ParE1/3/4 is a bacterial toxin of the ParE family, whose members belong to toxin–antitoxin systems. The site considered here spans a β-strand, a short loop and the helices that follow, and it presents both hydrophobic and charged side chains. The binder was a nanobody of 113 residues, changed one position at a time. All structures and binding effects described here are computed estimates, and only experiments could confirm them.

The target sequence: MSVRGKRVVLRREAVRSIDDAVDHYLQEAGAAVALKFVAALEEAWRHLRDFPSTGALRYGAELTIPGLRFWPLNKFPYLVFYIEREDEVDVLLVLHGSRDIPASLQADA

The starting nanobody: DVQLQASGGGSVQAGGSLRLSCVASQNISSFFLLGWYRQVPGSQRERVALILTDAISYAGSVEGRFTISRDNAKNSIYLQMNNLKPEDSAVYYCRARGSGDYWGQGTQVTVSS

The two are predicted to dock like this:
Amino acid sequence: MSVRGKRVVLRREAVRSIDDAVDHYLQEAGAAVALKFVAALEEAWRHLRDFPSTGALRYGAELTIPGLRFWPLNKFPYLVFYIEREDEVDVLLVLHGSRDIPASLQADA
Amino acid sequence: DVQLQASGGGSVQAGGSLRLSCVASQNISSFFLLGWYRQVPGSQRERVALILTDAISYAGSVEGRFTISRDNAKNSIYLQMNNLKPEDSAVYYCRARGSGDYWGQGTQVTVSS
Repeated sequence: MSVRGKRVVLRREAVRSIDDAVDHYLQEAGAAVALKFVAALEEAWRHLRDFPSTGALRYGAELTIPGLRFWPLNKFPYLVFYIEREDEVDVLLVLHGSRDIPASLQADA
Repeated sequence: DVQLQASGGGSVQAGGSLRLSCVASQNISSFFLLGWYRQVPGSQRERVALILTDAISYAGSVEGRFTISRDNAKNSIYLQMNNLKPEDSAVYYCRARGSGDYWGQGTQVTVSS
């Protein structure tokens, strides 16, 4: 396990959304797909740990959430929303790209 | 079927420390989510500390005071609880999730002021 870069920390809502997504894939597509979703999350954490400034800023200005970025999961239609902090990558939410992203972030932020 | 046995609870005065342990009947390296939740009677079970793959999640009320860790060789998950407060009193449940979702039966923590 690499510990280079900043530690990735998940807010309550991010954990809940990941749980829900895993439940969804287990129920609709089976364990193999659900485990691939988990692998995509792990890949995203490794990337953001080392390269937190590479996420897109599209929603930050619209929602007045300074520094808000997102990073798309590989091969899944989910976006990781996060803020880069001094010592950590603070993951706020993991949302399906079809969701109303502004509404979801305002409820949690 | 996976069984989780939580232990290490007890009574302590505010400011004290406790270390919770959770031993799994099977290899914990196969779970992507490992962690601790707590419940006060009449309330919903709430997240305390989780390891999700290699990301960490703490409830805001425990951050800086509690530390989650794991030991794959011993099939065990730990929660080190320092500077305990009366509001930390609850039944603490460990959780392990992979293709299945498993919970321990809980261990009581009571913090007196």

Residues are numbered sequentially along each chain, not by an antibody scheme. In the starting model, the nanobody's CDR2 loop ran alongside the target's strand at Val8 and Leu10 and reached across to its Trp45. Phe32 of CDR1 rested against the target's Val22 and Val38, while Arg95 and Arg97 of CDR3 faced an acidic patch made of the target's Asp19 and Asp23. Each step was compared with the reference, meaning the best design up to that point.

The first step was Leu33→Arg in CDR1, and predicted binding was weaker. The leucine had only grazed the target's Asp19, whereas the arginine formed a salt bridge with it. However, the binder's Arg95 lost its own bridge to that aspartate, Arg97 lost contact with the target's Val22, and framework residue Arg47 came away from the target's Arg12. The new arginine may have been competing for a partner that was already well supplied with positive charge.

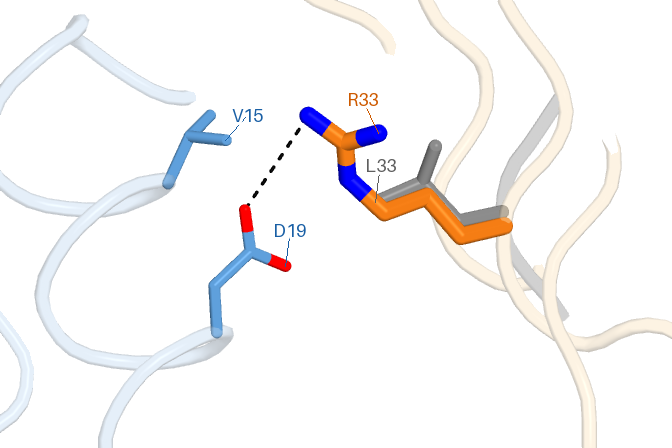
Leu33→Arg near the target's Val15 and Asp19, with the old side chain in gray, the new one in orange and target residues in blue. Each close-up shows one of several predicted models, with close polar atoms joined by dashes; only those that persist from model to model count as bonds in the text.

Ala55→Tyr, in CDR2, was predicted to be strongly deleterious. The alanine's methyl group had been tucked among the target's Val8, Leu10 and Trp45. With tyrosine there, the nanobody could not be placed reliably on the target, so there were no trustworthy new contacts to examine. The likely explanation is that a space suited to a methyl group could not take an aromatic ring.

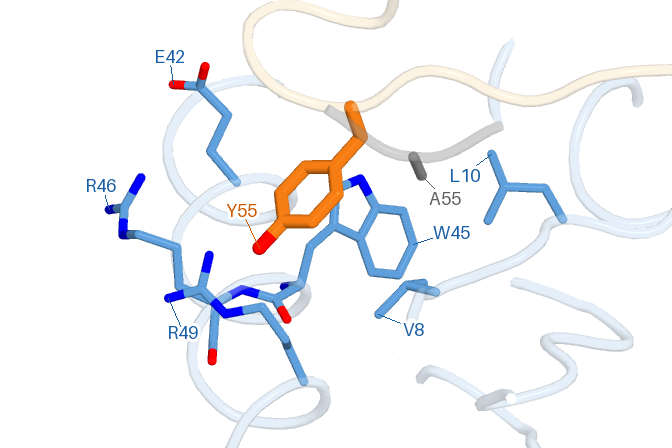
Ala55→Tyr with the target's Val8, Leu10, Glu42, Trp45, Arg46 and Arg49.

With Arg95→Glu in CDR3, the modelled interface deteriorated. The salt bridge to the target's Asp19 disappeared, and the glutamate found no lasting partner. The binder's Arg97 also lost its bridge to Asp19 and its contact with Val22, and Arg47 again left the target's Arg12. New contacts from the binder's Phe32 to Leu35, and a backbone hydrogen bond between its Leu52 and Trp45, did not compensate. Putting a negative charge beside the acidic patch probably replaced attraction with repulsion.

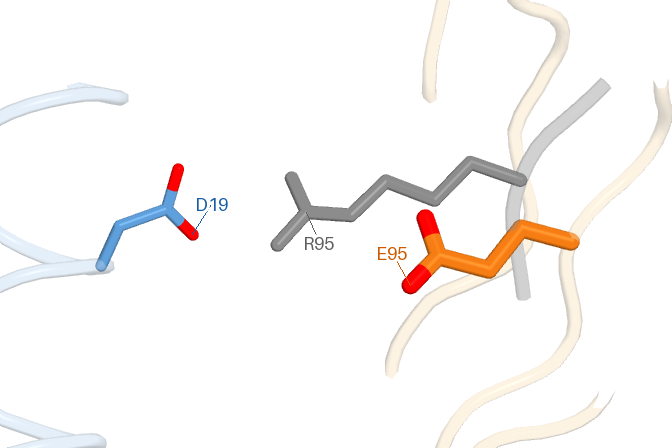
Arg95→Glu beside the target's Asp19.

Leu33→Gly removed a CDR1 side chain altogether and was predicted to be neutral. The faint contact with the target's Asp19 vanished, and the neighbors rearranged. The binder's Phe32 traded Val22 for Leu35 on the target, while Arg47 left Arg12 and formed a salt bridge with Asp19 as Arg95 lost its own. These exchanges apparently balanced out, suggesting that the leucine itself contributed little. The reference kept Leu33.

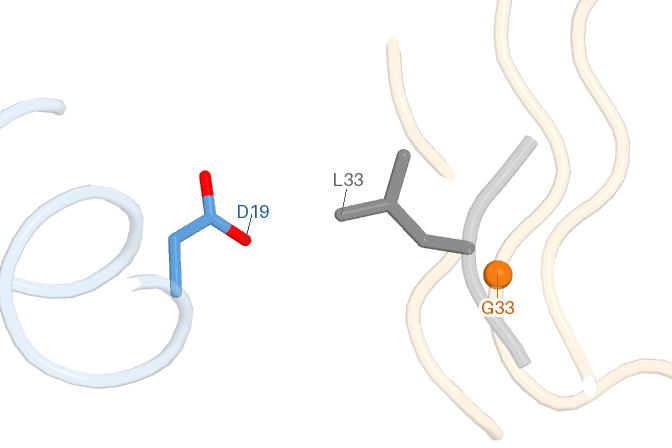
Leu33→Gly near the target's Asp19.

Next came Ile56→Leu in CDR2, and predicted binding was stronger. Before and after, this residue made backbone-to-backbone hydrogen bonds with the target's Val8 and Leu10, in the manner of neighboring β-strands. Those bonds were unchanged, so the contacts do not explain the gain. Leucine branches one carbon farther from the backbone than isoleucine and may simply have fitted more comfortably. The design with Leu56 became the reference.

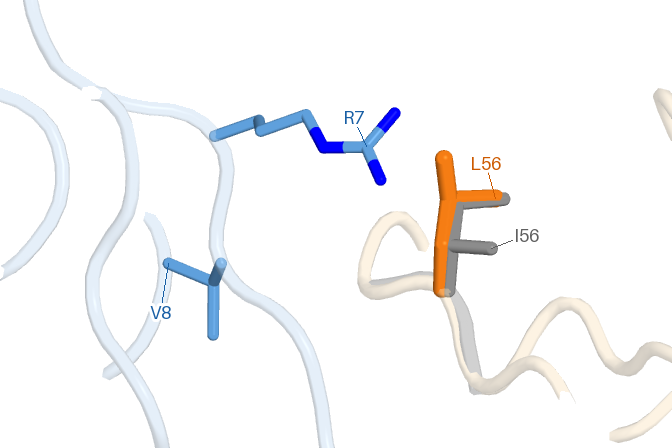
Ile56→Leu alongside the target's Arg7 and Val8.

Leu33→His was predicted to destabilize the complex. Like the leucine, the histidine made only glancing contact with the target's Asp19, which leaves the loss without a clear structural cause. Since glycine had been tolerated and arginine had not, one reading is that this position had little to offer and accommodated large polar groups poorly.

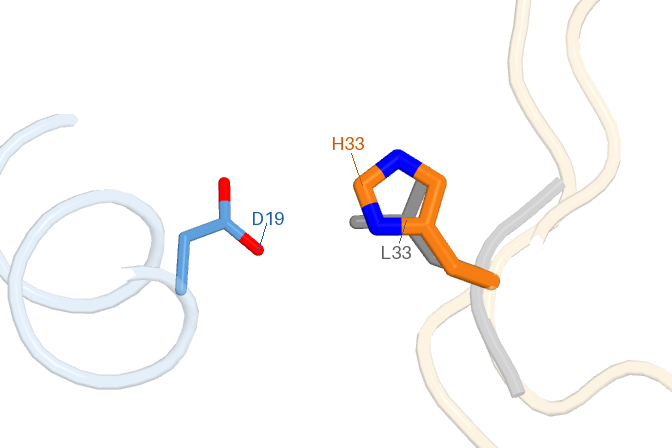
Leu33→His near the target's Asp19.

When CDR1 was given Phe32→Thr, the modelled interface deteriorated sharply. The phenyl ring had lain across the target's Val22 and Val38, joining hydrophobic side chains from separate helices. The threonine variant yielded no dependable binding geometry. A short, partly polar side chain presumably could not cover the same surface.

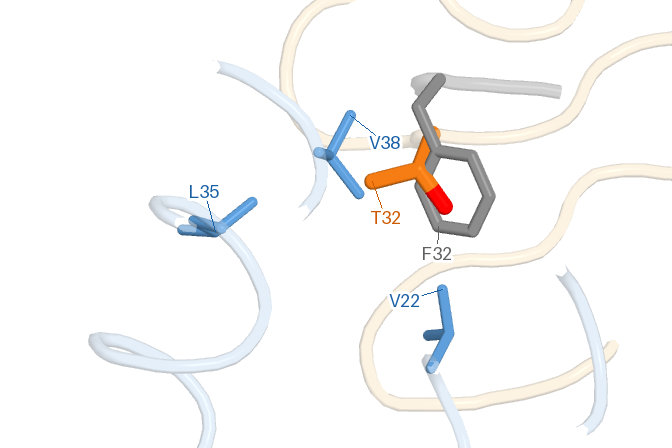
Phe32→Thr with the target's Val22, Leu35 and Val38.

Phe32→Tyr, at the same position, left predicted binding essentially unchanged. Tyrosine kept the ring and sat against the target's Val22 and Val38 just as phenylalanine had. Its hydroxyl group brought no evident benefit or penalty, which suggests that the ring was the useful part. Phe32 stayed in the reference.

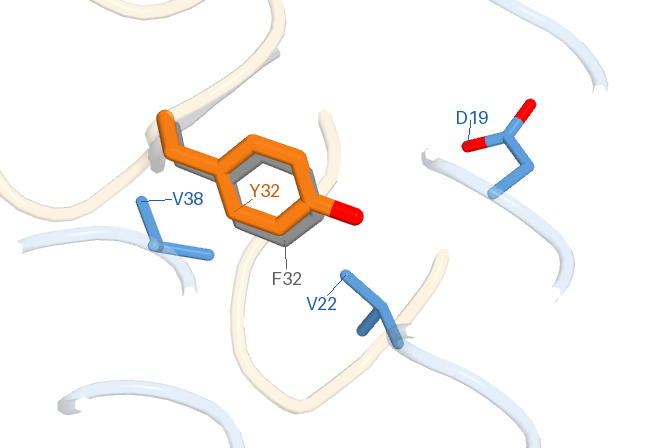
Phe32→Tyr with the target's Asp19, Val22 and Val38.

Back in CDR2, Ala55→Ser was predicted to be deleterious. Serine retained the contacts with the target's Val8, Leu10 and Trp45 and even added a hydrogen bond to the tryptophan. A hydroxyl group has to shed water to enter a hydrophobic space, however, and the new bond may not have repaid that cost. Together with the tyrosine result, this pointed to a position that preferred something both small and nonpolar.

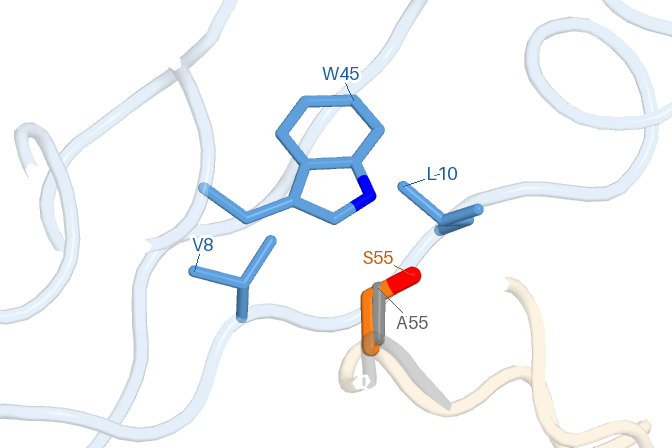
Ala55→Ser among the target's Val8, Leu10 and Trp45.

Predicted binding was weaker after Arg95→Tyr in CDR3. The arginine's salt bridge with the target's Asp19 was gone, and the tyrosine established no consistent contact in its place. Unlike glutamate, tyrosine brought no negative charge, so losing the favorable pairing seems to have been costly even without repulsion.

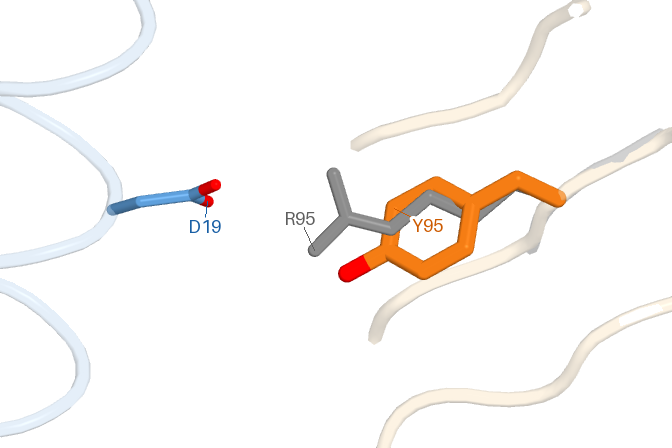
Arg95→Tyr beside the target's Asp19.

The change Leu50→Tyr, in the CDR2 region, was predicted to destabilize the complex severely. Both the old and the new side chain lay against the target's Val15, so the contacts alone do not account for so large an effect. The longer, more rigid tyrosine may have crowded the interface or buried its hydroxyl group unfavorably.

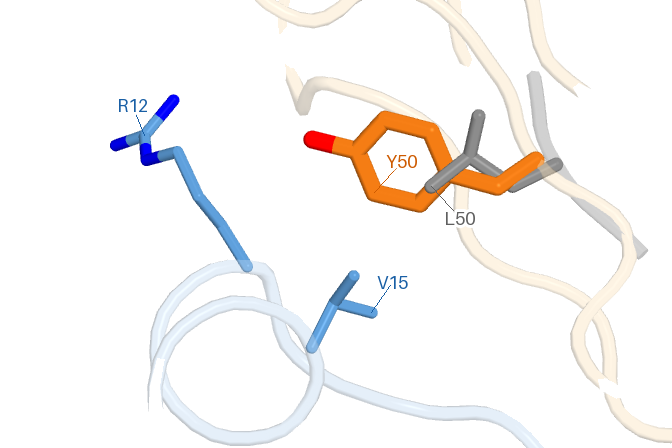
Leu50→Tyr with the target's Arg12 and Val15.

Phe32→Ser in CDR1 made predicted binding much weaker. Serine still touched the target's Val38 but no longer reached Val22. With both small hydroxyl-bearing residues faring badly and tyrosine holding level, the position appeared to need a broad hydrophobic face of the kind an aromatic ring provides.

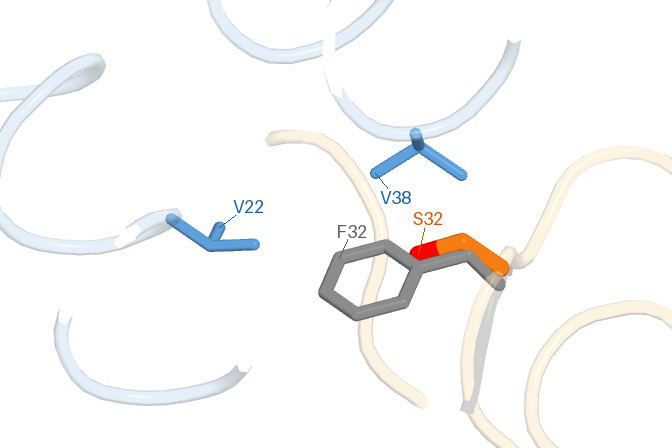
Phe32→Ser with the target's Val22 and Val38.

For Ala55→Phe in CDR2, the predicted effect was strongly deleterious. The alanine's fit among the target's Val8, Leu10 and Trp45 gave way to a model with no reliable placement of the nanobody. Phenylalanine lacks tyrosine's hydroxyl group yet fared similarly, which implicates the size of the ring. Matching a hydrophobic pocket's chemistry is unlikely to help when the side chain is too large to enter.

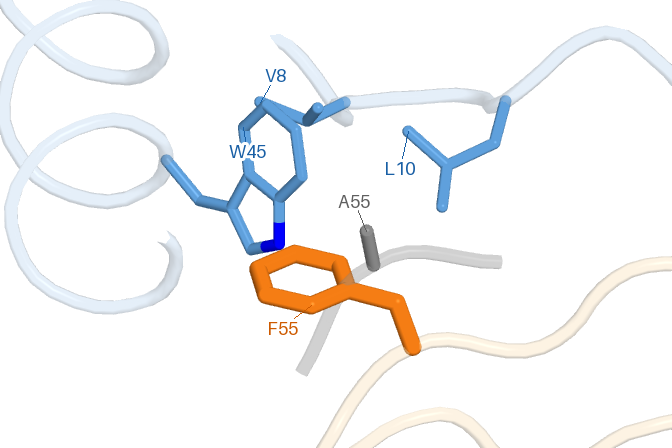
Ala55→Phe with the target's Val8, Leu10 and Trp45.

In CDR3, Ser99→Ile improved the modelled interface. The serine had merely brushed the target's Leu26 and Ala31. Isoleucine settled against both and also reached Leu35. The branched side chain probably filled out a hydrophobic patch that serine had left largely uncovered. Ile99 joined Leu56 in the new reference.

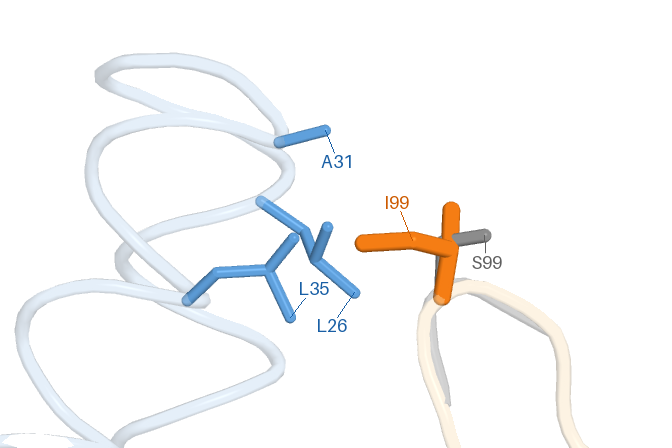
Ser99→Ile with the target's Leu26, Ala31 and Leu35.

Ile99→Thr followed and was predicted to make no appreciable difference. Threonine preserved the contacts with the target's Leu26, Ala31 and Leu35. Both residues branch at the β-carbon, unlike serine, so that shape and an added methyl group may have mattered more here than being wholly nonpolar. The reference retained Ile99.

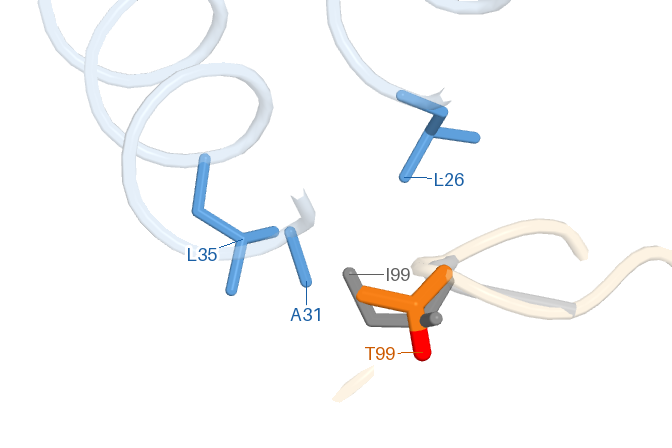
Ile99→Thr with the target's Leu26, Ala31 and Leu35.

Thr53→Leu, in CDR2, was predicted to stabilize the complex. The threonine had touched the target's Glu42 and hydrogen-bonded to its Trp45. Leucine gave up that bond but nestled against Val38, Leu41, Glu42 and Trp45. Elsewhere, the binder's Asp54 lost its salt bridge with the target's Arg49, and the binder's Glu63 was no longer close to the like-charged Glu88 of the target. Broader hydrophobic contact, perhaps helped by less repulsion, appears to have outweighed the lost polar interactions. Leu53 was carried into the reference.

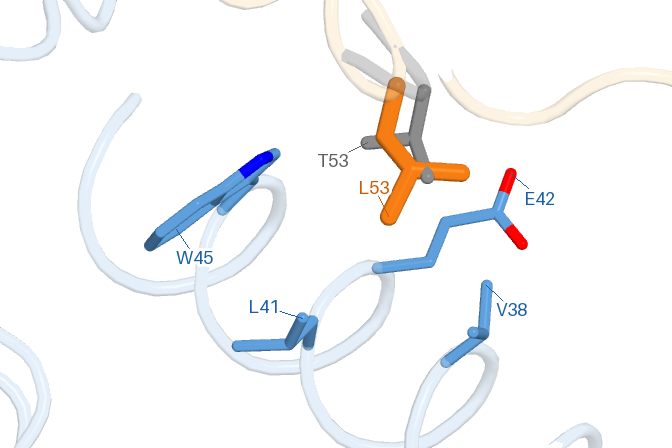
Thr53→Leu with the target's Val38, Leu41, Glu42 and Trp45.

With Arg95→Asn in CDR3, the modelled interface deteriorated. The short, neutral asparagine made no persistent contact with the target, leaving the salt bridge to Asp19 unreplaced. The binder's Arg97 also lost its hydrogen bond to the backbone of Asp19, and Leu56 lost a contact it had by then made with the target's Arg7. Acidic, aromatic and amide replacements had all fallen short, consistent with a need for arginine's reach and positive charge.

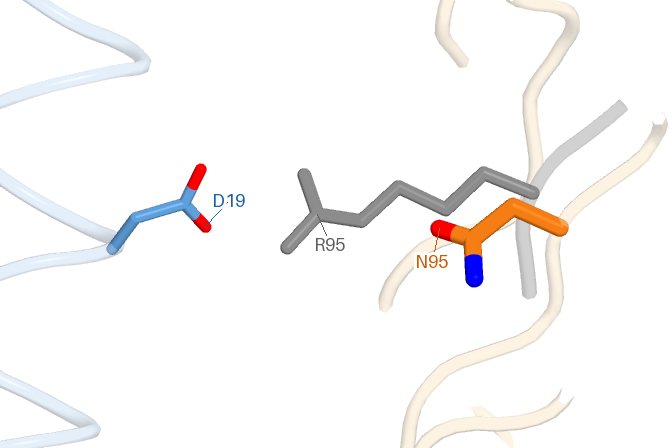
Arg95→Asn beside the target's Asp19.

The best design overall combined Thr53→Leu, Ile56→Leu and Ser99→Ile. Its predicted binding was much stronger than that of the starting nanobody, and its interface was modelled with confidence.

The final sequence: DVQLQASGGGSVQAGGSLRLSCVASQNISSFFLLGWYRQVPGSQRERVALILLDALSYAGSVEGRFTISRDNAKNSIYLQMNNLKPEDSAVYYCRARGIGDYWGQGTQVTVSS

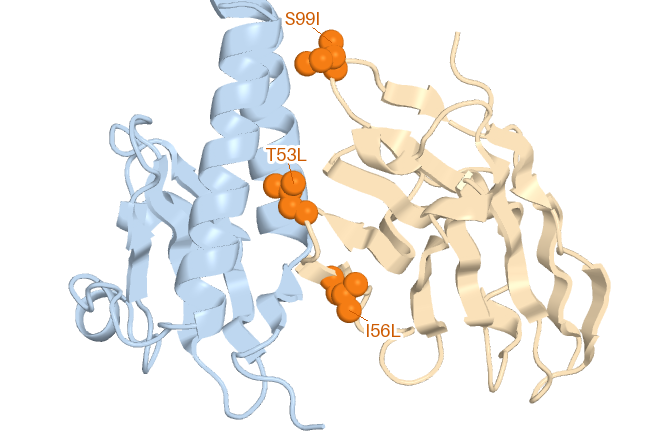
The whole final complex, with the target in pale blue, the binder in pale orange and the side chains that differ from the start as orange spheres.

For this target, the predictions favor a binder whose CDR2 pairs with the strand at Val8 and Leu10, through the backbone of binder residue 56 and a hydrogen bond from Ser57. Leucine was preferred to isoleucine at position 56. Around that pairing, they favor hydrophobic side chains of the appropriate size: alanine at 55 in the small space by the target's Trp45, leucine at 53 against Val38 and Leu41, and leucine at 50 against Val15. The binder's Leu52, which was never varied, covered the target's Leu10 and Ile18.

Along the helices, the predictions favor an aromatic ring at binder position 32 over the target's Val22 and Val38, and a β-branched residue, isoleucine or threonine, at 99 against Leu26, Ala31 and Leu35. The acidic patch was best served by keeping the binder's Arg95 opposite Asp19, with the unvaried Arg97 engaging Asp19 and Asp23. They disfavor aromatic or polar residues at binder position 55, tyrosine at 50, small polar residues at 32, arginine or histidine at 33, and giving up the positive charge at 95. In these models, adding a salt bridge or hydrogen bond was no guarantee of a gain, and the clearest explained gains came from covering more of the target's hydrophobic surface with side chains that fit.